User: What surface of the target does this minibinder cover? The target is an NADPH-dependent FMN reductase-like domain-containing protein from Actinomycetes.

Target: MARLLLVHHSPSATTTALTDAVLGGARDDAIEGVEVHVRPALEATAEEVLAADAVLLGTSANFGYMSGALKHFFDRTFLDIGGGLGTDGGATGGHESTRTIPYGLYVHGRYDLTGAVRSVESIVSALPWRRAAPVLEVLGDLGPTALEQAHELGATLAALVSPGG

Starting binder: MEEKLKRRAQILINMMEWIVRENPQLLKYLSNKYERVLAELARYNPAAARDFQRRYERVLREAERRAREAARRSGRGGRRRR

Predicted starting complex, target first:
């Protein structure tokens, strides 16, 4: 059974609906052998990340940055989940593992999402993670296209880690 | 179930069409998964499996083209002879 971990901050009805659509995709009945674990960013642990075969991240865009909740998750877990930089400025690989975790990201905001996306990518670039799907950026109201894309994002990450075909 | 196999194929091929442009190292892994799905789908619906196979072949051609381009940019050139 593969494990897909969703770490999210969903402070509004709009972000909750987006998160639910992503979960609907991750739990698509065409995809077998995937356990989906859902954690609010303030509650997710390094142990849960290290046990996961893939990670989905969800955040609002707040003042041009990721949400404080998701940033706090990274602040708490960064070194334990393999973050690190060498003393000469080169990457030393934080965790001694060569394992790379695929991840996906969705972001909602009403103004400008580029800073939120870049702030997440800046942290993730120092982790043994790799992006496995396009970042889902939802600006403003949540329409049918955004819901379909959210479903597809969840399904993509689940299909990637599914042990079958 | 044929409908589930078609849906899995659709998810994987959509992903591969993006992955070939952005992260080609994942493509081999996804190709192996996809080929297994198509083999099973062909037992139920050979026409659909052939349609998915044609999309897949386009992805593989794109991957080859991009690999040759990347080799040229690394300064070693794409020379095949001489």

Reply: The binder's first two helices cover a largely nonpolar patch around target A132, P134, A155 and L160, bordered by R130 and an acidic loop carrying D28 and D29. All structures and binding effects here are computed, so they are plausible estimates rather than measurements.

User: What does K33->T do in the binder's second helix?

Reply: The variant is predicted to bind far more weakly. Binder K33 hydrogen-bonds to the backbone of target S162 and G164, which threonine is probably too short to reach. No reliable binding arrangement emerges.

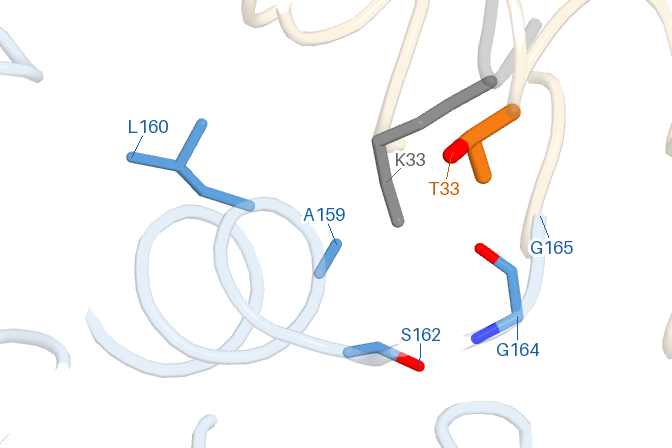
K33->T overlaid on the earlier pose near target S162 and G164, with the old side chain gray, the new one orange and target residues blue. Here and below, any dashes link polar atoms that lie close in one sampled model; the description keeps to bonds found in a majority of the models.

User: And N23->Q, in the loop after the first helix?

Reply: Predicted affinity is higher, making this the running best. Glutamine keeps the hydrogen bond to the target's R131 backbone and also rests against R130, perhaps thanks to its extra methylene. Elsewhere, binder N14 gains a hydrogen bond to target E152.

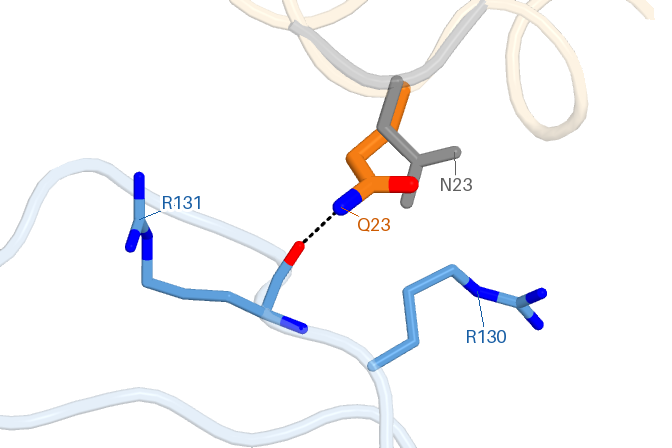
N23->Q beside target R130 and R131.

User: What about K4->Q + R7->K + L12->I + I19->N in the first helix?

Reply: The predicted effect is strongly negative. In the running best, binder K4 lies against target D29 and A30, and binder R7 forms salt bridges with D28 and E152. Binder L12 and I19 only graze the target. The variant cannot be placed reliably, and no single change can be blamed.

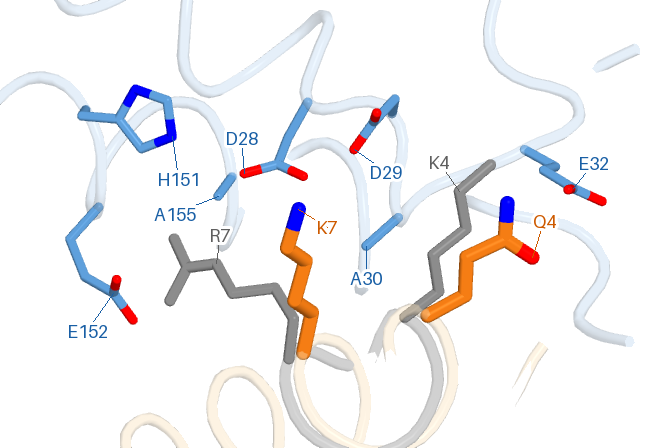
R7->K and K4->Q overlaid on the earlier pose near target D28, D29, A30 and E152.

User: How does R7->Q + R8->L + M15->Y + Q23->Y fare?

Reply: Predicted affinity is much lower, with no dependable model of the complex. The changes remove the charge behind binder R7's salt bridges and put bulky rings where M15 meets target A132, T156 and L160 and where Q23 meets target R130 and R131. Lost charge pairing and crowding could both contribute.

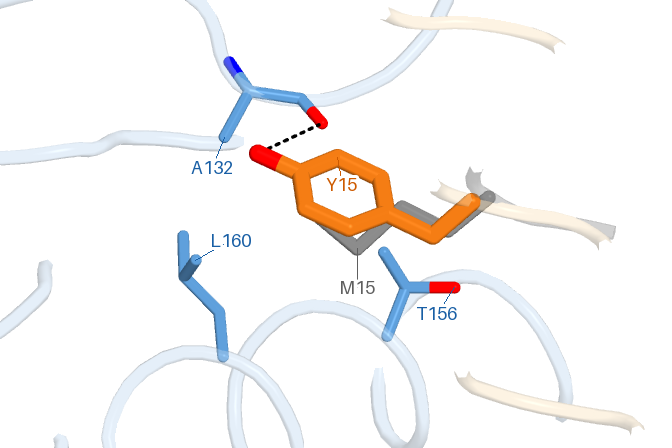
M15->Y among target A132, T156 and L160.

User: What about K4->Y alone?

Reply: It is predicted to bind much more weakly, and its position on the target is uncertain. Binder K4 sits against target D29 and A30, so a flexible, positive side chain may suit this acidic loop better than an aromatic ring.

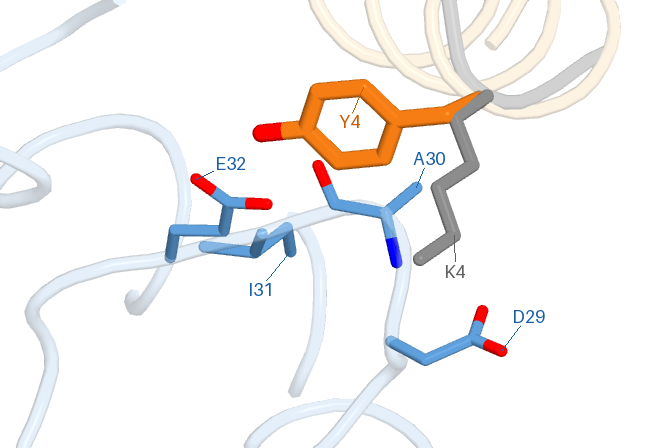
K4->Y overlaid on the earlier pose near target D29, A30, I31 and E32.

User: And W18->N + I19->W + Q23->G + Q25->R?

Reply: The combination has a large negative predicted effect and yields no convincing complex. It removes binder W18's ring from target R131 through P134, along with the Q23 side chain. It also adds bulk near target A132 and positive charge near R130. These effects cannot be separated.

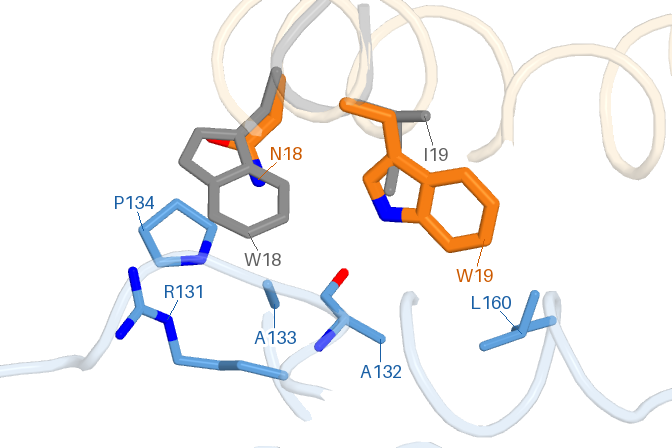
W18->N and I19->W overlaid on the earlier pose near target R131, A132, A133 and P134.

User: What does R8->L do by itself?

Reply: Predicted affinity is lower. Both side chains only brush the target from the first helix, but the binder shifts. Its R7 trades target E152 for D29, its I11 leaves target I31, and its Q23 loses the hydrogen bond to target R131. New contacts from binder M15 to A159 and binder L26 to P102 apparently do not compensate.

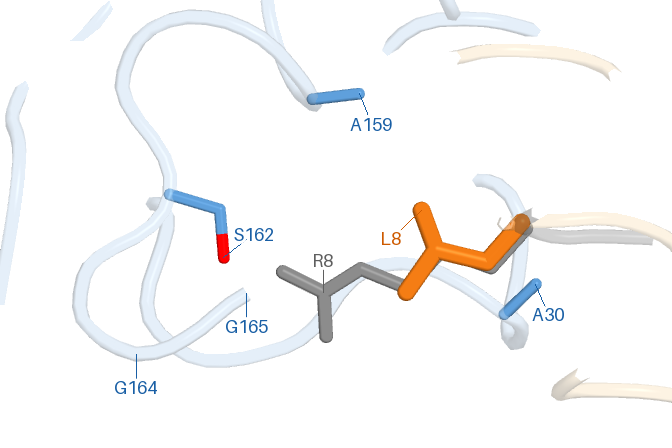
R8->L near target A30, A159 and G165.

User: How about M15->R, also in the first helix?

Reply: This variant is predicted to bind far more weakly, with no trustworthy placement. Methionine rests on target A132, T156 and L160, a mostly nonpolar spot where burying a long, charged arginine would probably be costly.

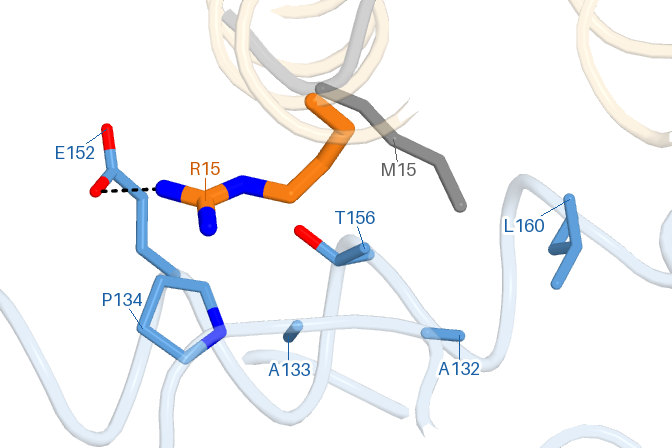
M15->R near target A132, T156 and L160.

User: And Y34->F in the second helix?

Reply: Predicted affinity is about the same, so the change is not kept. Neither ring makes lasting contact with the target, which may be why the hydroxyl matters little.

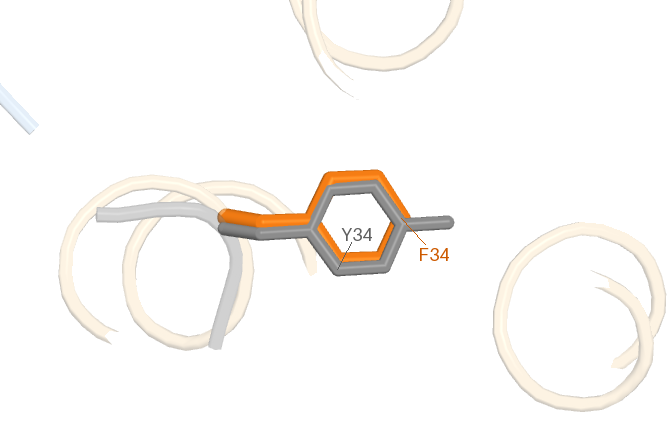
Y34->F, with no target residue close enough to draw.

User: What happens with R7->H?

Reply: Predicted affinity is far lower, and the binder has no well-defined position. Arginine pairs with target D28 and E152 while lying against A30. Histidine, shorter and mostly uncharged, probably cannot replace those salt bridges.

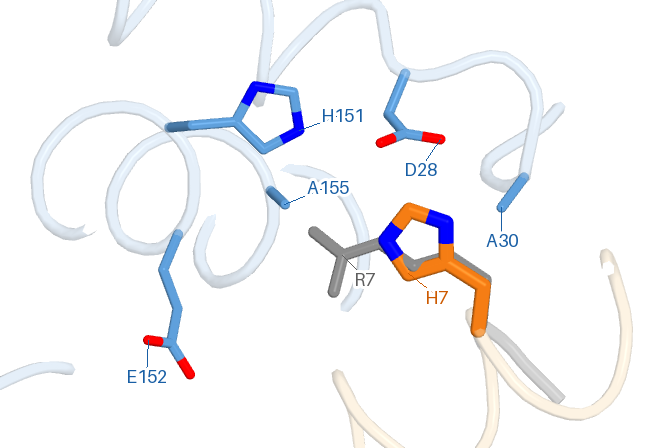
R7->H near target D28, A30 and E152.

User: What about Y29->F in the second helix?

Reply: The predicted effect is large and negative. Phenylalanine still rests on target L160 but lacks the hydroxyl that hydrogen-bonds to its backbone. That bond appears important when an aromatic ring occupies this position.

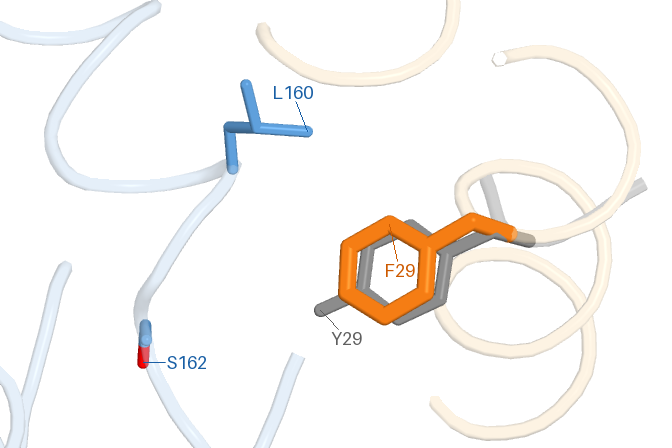
Y29->F beside target L160 and S162.

User: And R7->Y?

Reply: The variant is predicted to bind more weakly. Tyrosine lies against target D28, A30 and A155, but the salt bridges disappear. Binder I11 also loses target I31, while binder R36 picks up G165. The ring's packing may partly offset the missing charge, which would explain a smaller setback than with histidine.

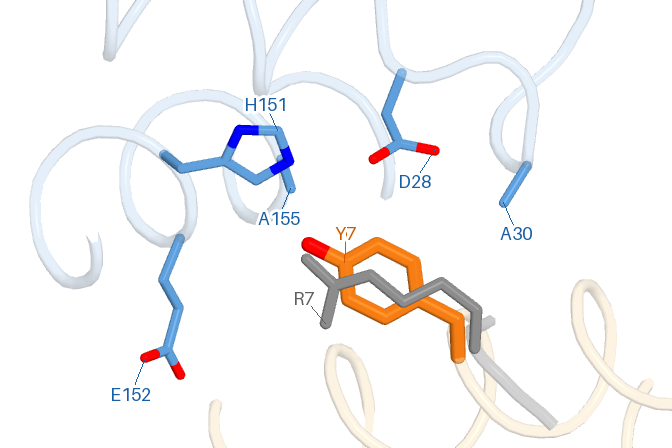
R7->Y near target D28, A30, E152 and A155.

User: How does R8->L + Q25->E + L26->F + Y29->T compare?

Reply: It is predicted to bind more tightly and becomes the running best, retaining Q23. In the second helix, binder E25 forms a salt bridge with target R130, which glutamine only skimmed. Binder L26 rested on R130 alone, whereas F26 also reaches target T100, P102, A132 and L160. Binder T29 gives up the backbone hydrogen bond and just grazes L160, while L8 touches the target lightly.

Elsewhere, binder R7 switches from target E152 to D29, and binder I19 and K33 settle against A132 and L160, respectively. The new charge pair and broader packing plausibly outweigh the losses, but neither is tested alone. R8->L is carried forward despite its negative predicted effect in isolation.

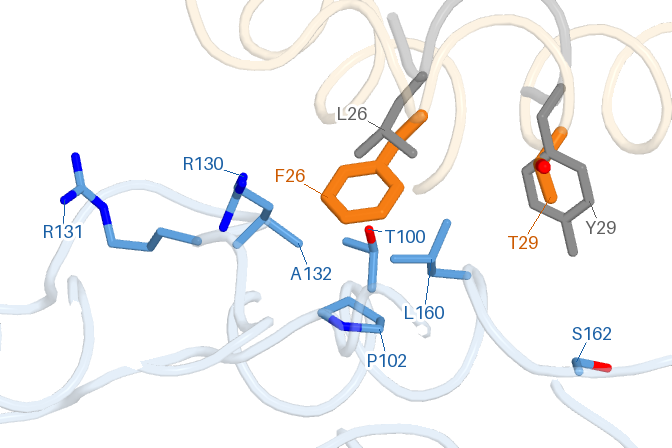
L26->F and Y29->T near target T100, P102, R130, A132 and L160.

User: What does W18->F do in the first helix?

Reply: Predicted affinity is much lower. Phenylalanine still covers target A132, A133 and P134 and adds R131, so the local contacts do not explain the drop. Binder Q23 gains contact with target R130 but loses its R131 hydrogen bond, and binder K33 stops packing against L160. The smaller ring may seat the binder differently.

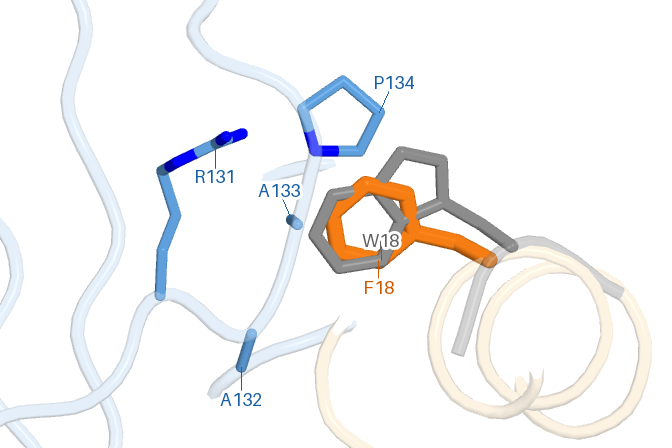
W18->F beside target R131, A132, A133 and P134.

User: And A47->S in the third helix?

Reply: The predicted effect is roughly neutral, and the running best stands. Neither alanine nor serine consistently touches the target here.

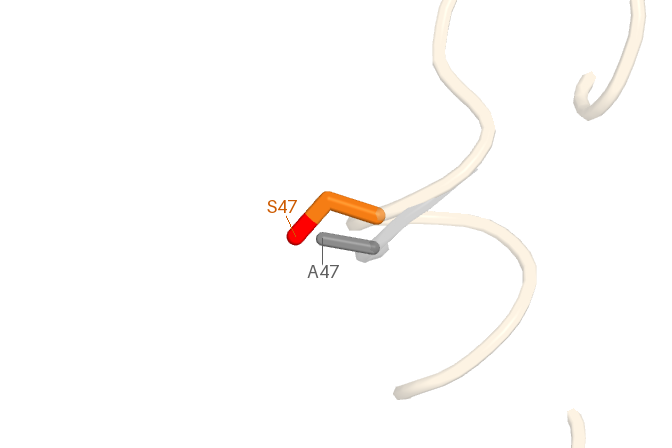
A47->S, with no target residue close enough to draw.

User: What about M15->A?

Reply: The predicted effect is positive, and the change is kept. Methionine touches target T156 and L160, while alanine reaches only T156. Binder N14 now rests against target E152, binder Q23 against R130, and binder E25 hydrogen-bonds to T100, although binder K33 loses its packing against L160. A smaller side chain may let the surrounding interface fit more closely.

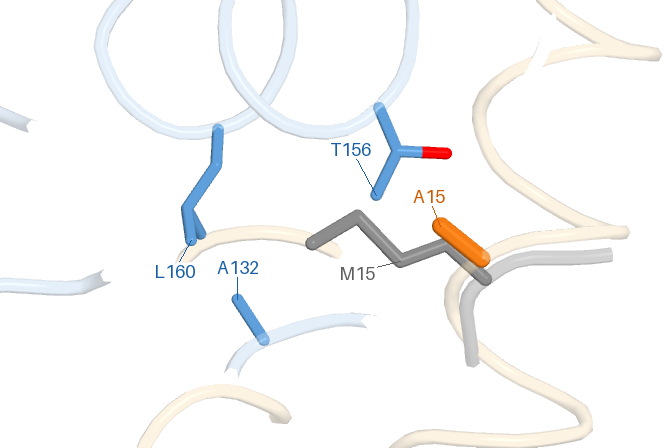
M15->A near target A132, T156 and L160.

User: Which design is best overall?

Reply: The one carrying R8->L + M15->A + N23->Q + Q25->E + L26->F + Y29->T. It is predicted to bind far more tightly than the starting binder, and its interface is modelled with confidence.

Final binder: MEEKLKRLAQILINAMEWIVREQPEFLKTLSNKYERVLAELARYNPAAARDFQRRYERVLREAERRAREAARRSGRGGRRRR

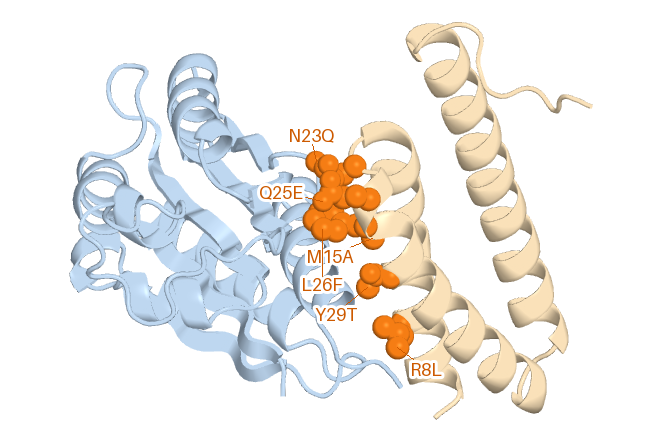
The whole final complex, with the target pale blue, the binder pale orange and side chains that differ from the start as orange spheres.

User: So what does this target want from a binder?

Reply: The predictions favor a nonpolar center with matching polar groups around it. At the target's acidic D28 and D29 loop, they favor long, positive side chains, binder K4 and R7. In the center, binder I11 meets target I31 and A155, a small A15 faces T156, and the large W18 ring covers R131 through P134, with binder I19 alongside on A132.

Toward target R130 and T100, the favored binder has Q23, bonded to the R131 backbone, plus acidic E25 and aromatic F26, the latter two supported only as part of a combination. Binder T29 and L30 rest on target L160, while the long K33 hydrogen-bonds to the backbone of target A159, L160 and S162.

On the binder, the predictions argue against rings in place of K4 or R7, arginine at 15, and shrinking W18 or K33. They also disfavor removing only the hydroxyl from Y29, even though threonine is accommodated there alongside other changes. Conservative changes away from the interface, at 34 and 47, offer no predicted gain.